Q: The target is a FAS1-like dehydratase domain-containing protein from Bacillales: MEQEFHYAPFVVEAGKIREFALAIGLRNPVYFNKEAAVDAGYRDIPAPPTYTTVIDFWNERDFYQLFAVWGLDPNDILHGEQSFEYEQDIISGDVISAKAVLTDRFDKKDKRFYLIETTYRNQDHEVVCIGRATLIERREQHGAEIAGHRKTSTRAD

The starting design is a 64-residue minibinder: MKLKILKIKILSDPPLKDIEIYKAAAQAIAAAAAELEYKKDGVREITLKKKGNKYKIIEVKVEN

Folding the sequences together gives this model.
């Protein structure tokens, strides 16, 4: 059960950071203005916390393709918990490579749990963030019987 | 960045039935978390709950 998924390399762009910040209501000037970011001690405009969600969901090869490759049906999946461990800032101009690994899969009652660890690395191959997600799949039994037909039960001996 | 660990609990989240709706929900979750996390160091744990068509922060824990 060693499944990996590689997101597409993602170029962190100041314009996208500004749009994300506006969309989510951030007001700190560091997200909008390079001079403000430099005055605050950043090399350039930083990505806000949780910007990795943009990498996961608004990428050329994204979280939905992860479902397709891993054979998961998004209609049956709930997002349980998410954590991010930050190692370095993500800065405008960085190119982020992300790899998701299925670290555990187990069944509990009528649910299947998927533990996913995603490692985000910059262009220098340094870890900038580690994301951990719990996905919960409701295991649906095929409870619908074929109505009105004789059921054939044959075993080869 | 002074934030080290951000944990997000999601209560009453809809299934991933429509990827576009899920992208919108993920963006709303990110917005709520990021606004709170910018201003403080350390570990943050944020609990989000779906209320109607929106996600709301119902609890924030801070560990220094």
């Amino acid at each position: 059960m060693e499944q990996e998924f590689h997101y597409a390399p993602f170029v962190v762009e100041a314009g996208k950071i500004r749009e994300f910040a506006l969309a989510i209501g951030l007001r700190n000037p560091v997200y909008f203005n390079k001079e403000a970011a430099v005055d605050a001690g950043y090399r350039d405009i930083p990505a806000p916390p949780t910007y990795t969600t943009v990498i996961d969901f608004w990428n050329e090869r994204d979280f939905y393709q992860l479902f397709a490759v891993w054979g998961l049906d998004p209609n049956d999946i709930l997002h349980g918990e998410q954590s991010f461990e930050y190692e370095q800032d993500i800065i405008s101009g960085d190119v982020i490579s992300a790899k998701a690994v299925l670290t555990d899969r187990f069944d509990k009652k009528d649910k299947r749990f998927y533990l996913i660890e995603t490692t985000y690395r910059n262009q220098d191959h340094e870890v900038v963030c580690i994301g951990r997600a719990t996905l919960i799949e409701r295991r649906e039994q095929h409870g619908a019987e074929i109505a009105g037909h004789r059921k054939t039960s044959t075993r080869a001996d | 960045m002074k934030l080290k660990i951000l944990k997000i609990k999601i209560l009453s989240d809809p299934p991933l039935k429509d990827i576009e709706i899920y992208k919108a929900a993920a963006q709303a979750i990110a917005a709520a978390a990021a606004e709170l996390e910018y201003k403080k160091d350390g570990v943050r744990e944020i609990t989000l709950k779906k209320k109607g068509n929106k996600y709301k922060i119902i609890e924030v824990k801070v560990e220094n």

What does the site look like?

A: The target offers strands spanning Ile77 to Tyr86, beside hydrophobic helix and loop residues such as Ile24, Leu26, Pro49, Phe57 and Tyr64. All structures and outcomes here are computed, not measured. Edited residues belong to the binder, and their contact partners to the target. The template is the best design so far.

Q: Does the alanine 25 to valine candidate retain less affinity than the start?

A: Ala25, in the helix, has no assignable contacts because the start cannot be docked reliably. Predicted affinity stays about the same, and placement remains uncertain.

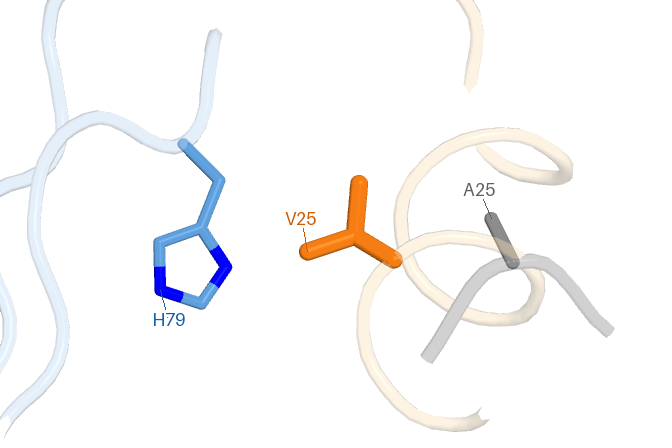
Alanine 25 to valine near target His79, with the old side chain gray, the new orange and target residues blue. Each close-up shows one of several predicted models, with close polar atoms joined by dashes; the description keeps to bonds found in a majority of the models.

Q: Do methionine 1 to asparagine and leucine 16 to lysine, both in loops, improve binding?

A: No, predicted binding is on a par, still without a settled pose.

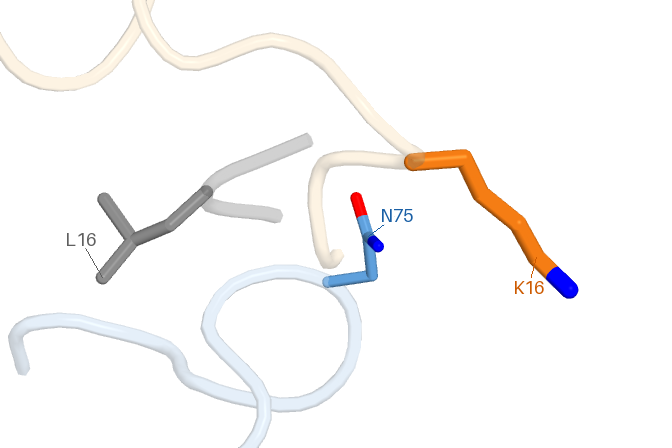
Leucine 16 to lysine near target Asn75, with the old binder overlaid on the new pose.

Q: For tighter binding, is a candidate with lysine 4 to leucine in a loop and alanine 26 to tyrosine in the helix worth synthesizing?

A: Probably not; modelled binding looks unchanged and docking stays unreliable. The start remains the template.

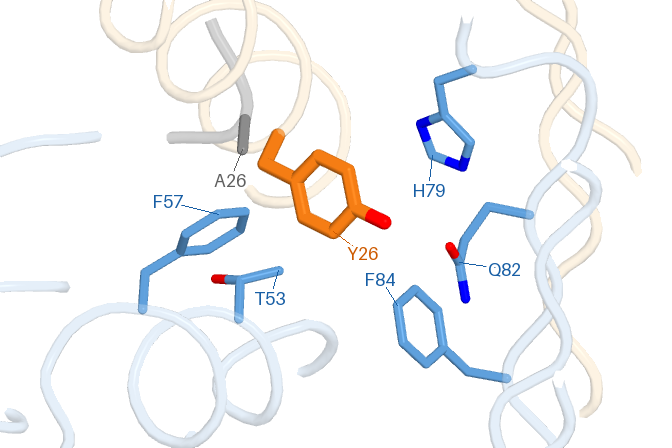
Alanine 26 to tyrosine near target Thr53, Phe57 and His79.

Q: Would isoleucine 5 to lysine in the first strand and proline 14 to leucine in the following loop leave binding unaffected?

A: No, predicted binding rises, making this the template. A definite pose emerges, with Lys5 forming a salt bridge to Glu85 and Leu14 grazing Leu78. The charge pair may align the strand, though either edit could be responsible.

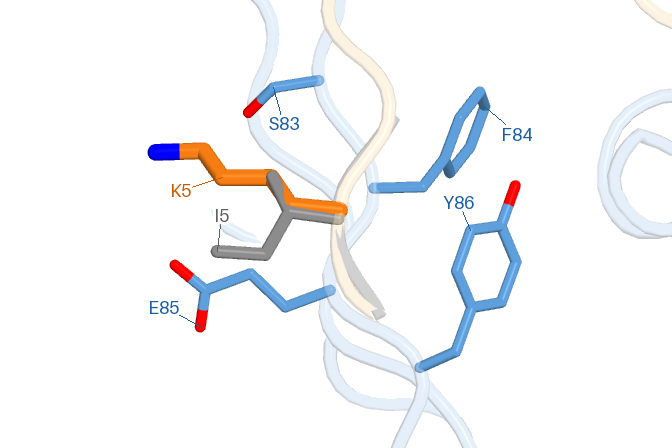
Isoleucine 5 to lysine beside target Ser83 to Tyr86.

Q: Is binding impaired by leucine 6 to aspartate with alanine 32 to serine?

A: Leu6 pairs its backbone with Phe84, while helical Ala32 has no stable partner. Predicted binding is impaired, and the pose becomes uncertain. Aspartate suits strands poorly and may put charge in hydrophobic surroundings.

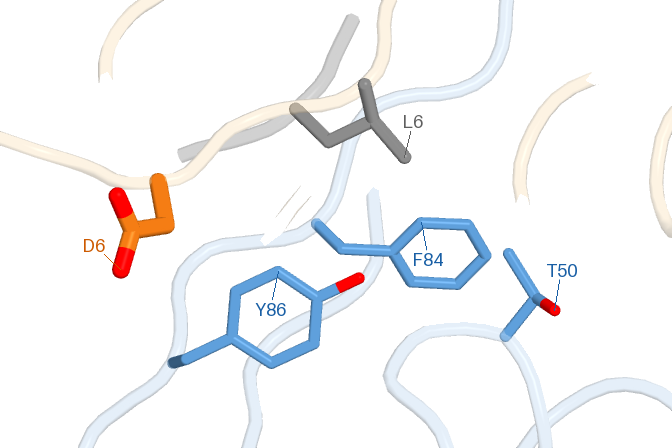
Leucine 6 to aspartate, overlaid on the earlier pose near target Thr50, Phe84 and Tyr86.

Q: What would you anticipate from lysine 7 to tyrosine with tyrosine 38 to leucine?

A: Lys7 forms a salt bridge with Glu81 and rests against Ser83; helical Tyr38 brushes Arg27. The prediction is a decline, with no dependable pose, plausibly because the charge pair is gone.

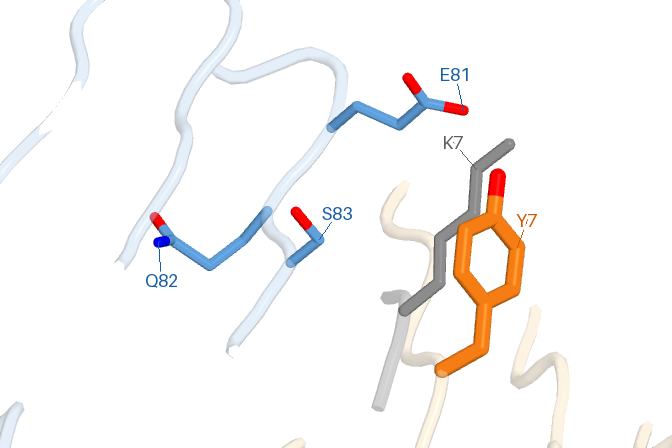
Lysine 7 to tyrosine, overlaid on the earlier pose near target Glu81 and Ser83.

Q: Does leucine 6 to isoleucine with lysine 7 to serine retain less affinity?

A: These strand residues meet Phe84, Glu81 and Ser83. Yes, it is predicted to retain less, and docking turns unreliable. Both candidates lacking Lys7 suffer, which suggests its bridge matters, though neither isolates it.

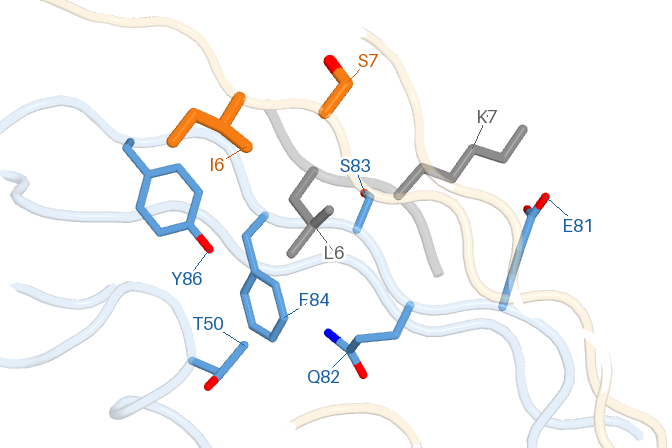
Leucine 6 to isoleucine and lysine 7 to serine, overlaid on the earlier pose near target Glu81 and Phe84.

Q: Do leucine 16 to isoleucine, tyrosine 22 to phenylalanine and alanine 25 to phenylalanine improve binding?

A: Leu16 skims Pro74, Ile77 and His79, Tyr22 lies against Phe57 and Tyr64, and Ala25 has no lasting contact. Predicted binding is on a par, so the template stays. Ile16 packs among Phe67, Leu78 and His79 and pairs backbones with Ile77, and both phenylalanines reach Phe57. Binder Ala30 loses Phe20, perhaps offsetting those gains.

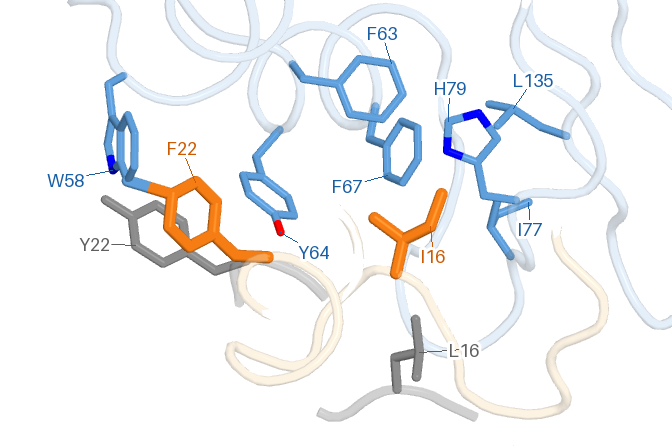
Leucine 16 to isoleucine and tyrosine 22 to phenylalanine near target Trp58, Phe67 and Ile77, with the old binder overlaid on the new pose.

Q: Is a candidate with isoleucine 10 to leucine, isoleucine 19 to lysine and alanine 34 to valine worth synthesizing?

A: Ile10 contacts His79 and pairs backbones with Gly80. In the helix, Ile19 lacks a partner and Ala34 grazes Ile24 and Leu26. Yes, likely worth it: predicted binding improves greatly, and this becomes the template. Leu10 adds packing against Gly80, Lys19 brushes Tyr64 and Asn75, and Val34 just reaches Gly25. Binder Leu16, Tyr22 and Ile29 gain Arg138, Phe67 and His79 respectively, suggesting better seating overall.

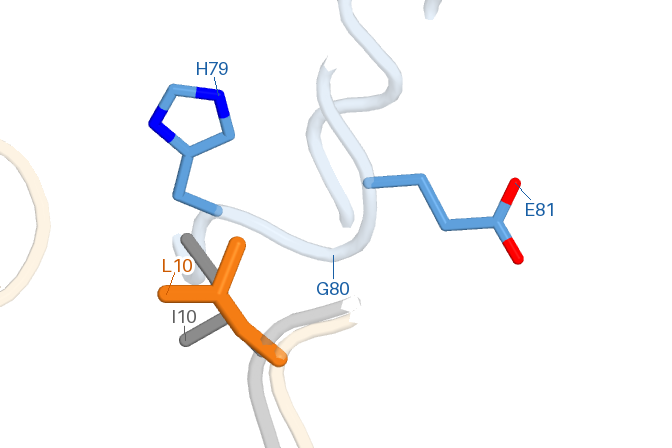
Isoleucine 10 to leucine beside target His79, Gly80 and Glu81.

Q: Would lysine 5 to proline, aspartate 18 to proline and lysine 23 to glutamate leave binding unaffected?

A: Lys5 bridges to Glu85, while Asp18 skims Asn75 and Lys23 skims Tyr64. No, predicted binding drops sharply. The binder shifts, Pro5 only grazes Tyr86, and backbone bonds to Tyr86 and Gly80 vanish. Proline lacks both charge and an amide hydrogen, so it probably disrupts the strand.

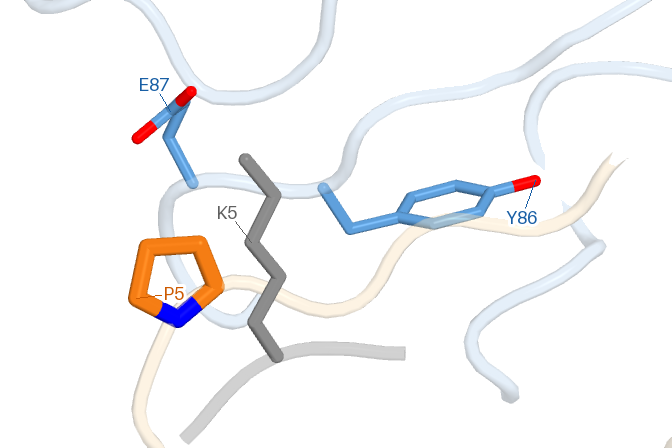
Lysine 5 to proline near target Tyr86 and Glu87, with the old binder overlaid on the new pose.

Q: Is binding impaired by lysine 5 to glutamate, leucine 10 to histidine, leucine 14 to proline and valine 34 to alanine?

A: Lys5 pairs with Glu85, Leu10 covers His79 and Gly80, Leu14 now meets Arg138, and Val34 brushes Ile24 to Leu26. Predicted binding is severely impaired, with no reliable pose. Repulsion from target Glu85 and lost packing may both contribute.

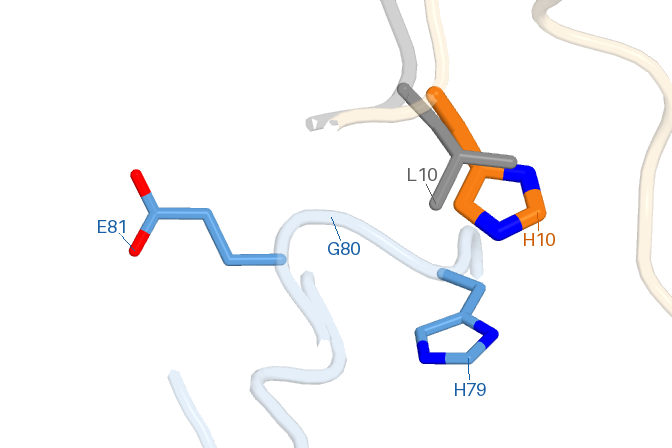
Leucine 10 to histidine beside target His79, Gly80 and Glu81.

Q: What would you anticipate from tyrosine 22 to valine with alanine 25 to valine?

A: Tyr22 nestles among Phe57, Phe63, Tyr64, Phe67 and Ile77; Ala25 just reaches His79. An improvement is predicted, and both edits carry forward. Val22 keeps Phe57 and Tyr64, Val25 presses against His79, and binder Leu16 gains Phe67 and a backbone bond to Pro74, although some contacts elsewhere disappear. A smaller residue 22 may let the binder's loop settle closer.

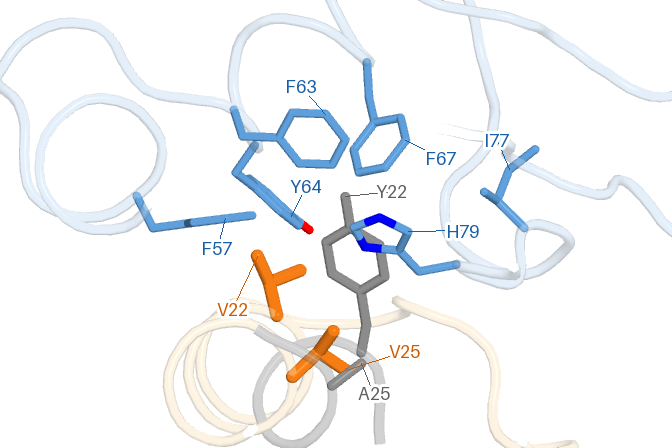
Tyrosine 22 to valine and alanine 25 to valine near target Phe57, Tyr64 and His79.

Q: Does leucine 36 to valine retain less affinity?

A: Helical Leu36 rests on Pro49. No, the candidate is predicted to hold more and becomes the template. Val36 touches Pro49 only lightly, while binder Lys2 gains a salt bridge to Asp89. The shorter side chain may make room for the binder's N-terminus.

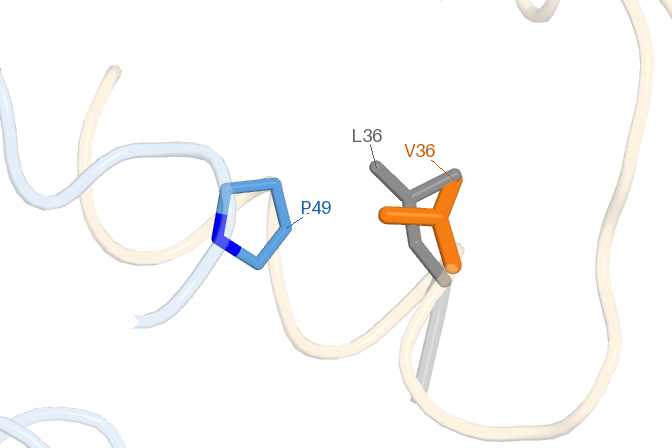
Leucine 36 to valine beside target Pro49.

Q: Do lysine 7 to asparagine, serine 12 to arginine, aspartate 18 to methionine and alanine 26 to methionine improve binding?

A: Lys7 bridges to Glu81, Ser12 grazes Leu78, Asp18 grazes Tyr64, and Ala26 sits against Phe57 and Trp58. No, predicted binding declines steeply, leaving placement uncertain. Losing the bridge or crowding position 26 could explain it.

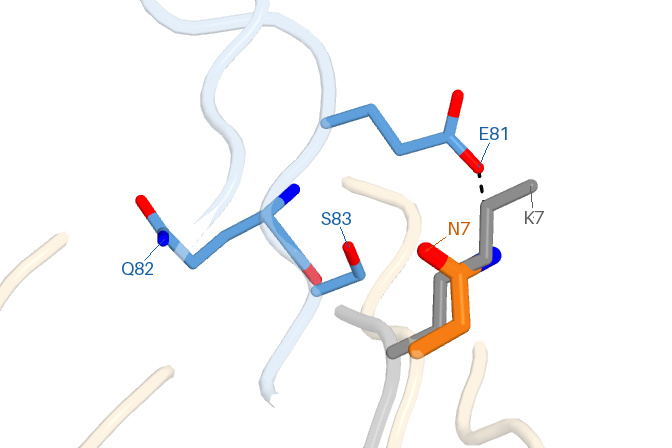
Lysine 7 to asparagine beside target Glu81, Gln82 and Ser83.

Q: Is a candidate with lysine 9 to isoleucine, lysine 39 to leucine, glycine 42 to glutamate and arginine 44 to glutamate worth synthesizing?

A: Only Lys9 has a steady partner, Glu81. Yes, likely worth it: predicted binding improves, giving a new template. Ile9 skims Gly80 and Glu81, and the other three remain off the interface. Binder Met1 gains Tyr42, Pro49 and Tyr86, while Lys2 loses its bridge. Isoleucine may stabilize the strand, but the edited residues' contacts don't explain the gain.

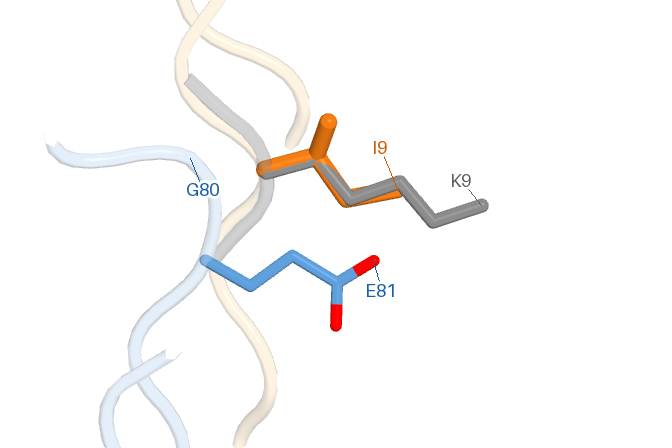
Lysine 9 to isoleucine beside target Gly80 and Glu81.

Q: Would methionine 1 to tyrosine, lysine 5 to glutamate, alanine 26 to leucine and alanine 33 to methionine leave binding unaffected?

A: Met1 contacts Tyr42, Pro49, Tyr86 and Asp89, and Lys5 meets Glu85. Ala26 faces Phe57 and Trp58, while Ala33 fits against Leu26, Pro49 and Thr50. No, predicted binding drops sharply, without a trustworthy pose. Replacing the alanines may wedge the helix away, and Glu5 may repel target Glu85.

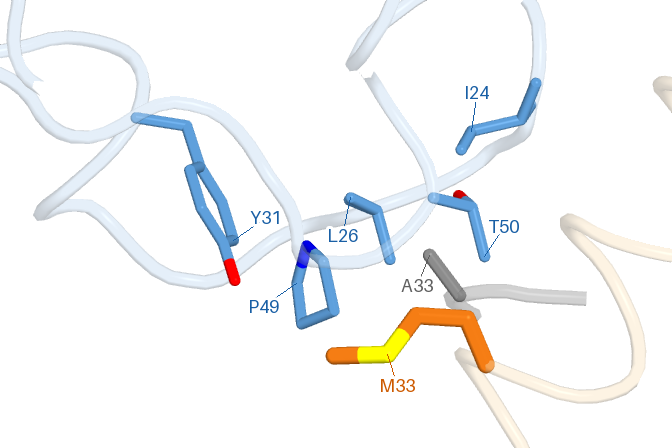
Alanine 33 to methionine near target Leu26, Pro49 and Thr50.

Q: Which design is best overall?

A: The template carrying Lys5, Ile9, Leu10, Leu14, Lys19, Val22, Val25, Val34, Val36, Leu39, Glu42 and Glu44 has a confident interface and far better predicted binding than the start: MKLKKLKIILLSDLPLKDKEIVKAVAQAIAAAAVEVEYLKDEVEEITLKKKGNKYKIIEVKVEN

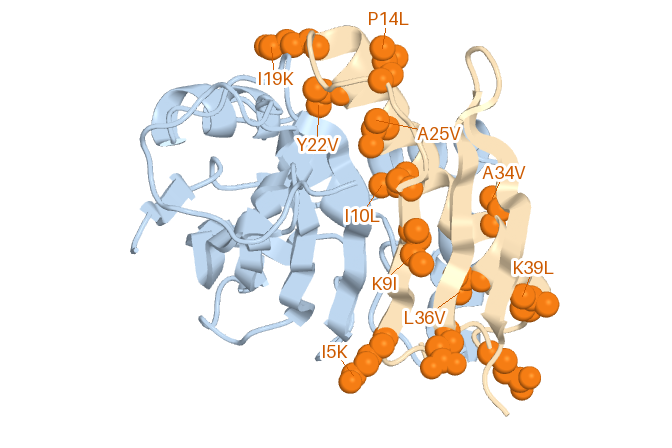
The final complex, with the target pale blue, the binder pale orange and side chains differing from the start as orange spheres.

Q: What does this target want from a binder?

A: The predictions favor backbone pairing from binder positions 4, 6, 8 and 10 to target Tyr86, Phe84, Gln82 and Gly80, with lysines at 5 and 7 facing Glu85 and Glu81. Hydrophobic binder residues flank that pairing: Met1 and Leu3 on Pro49 and Tyr86, Leu10 on His79, and Leu16 on Phe67 and Ile77.

Along the binder's helix, they favor compact side chains, with valines at 22, 25, 34 and 36 and alanines at 26 and 33, plus Lys19 opposite target Asp62. They disfavor proline or acidic residues at 5, aspartate at 6, losing Lys7, and bulk at 26 or 33, although each warning rests on combined edits.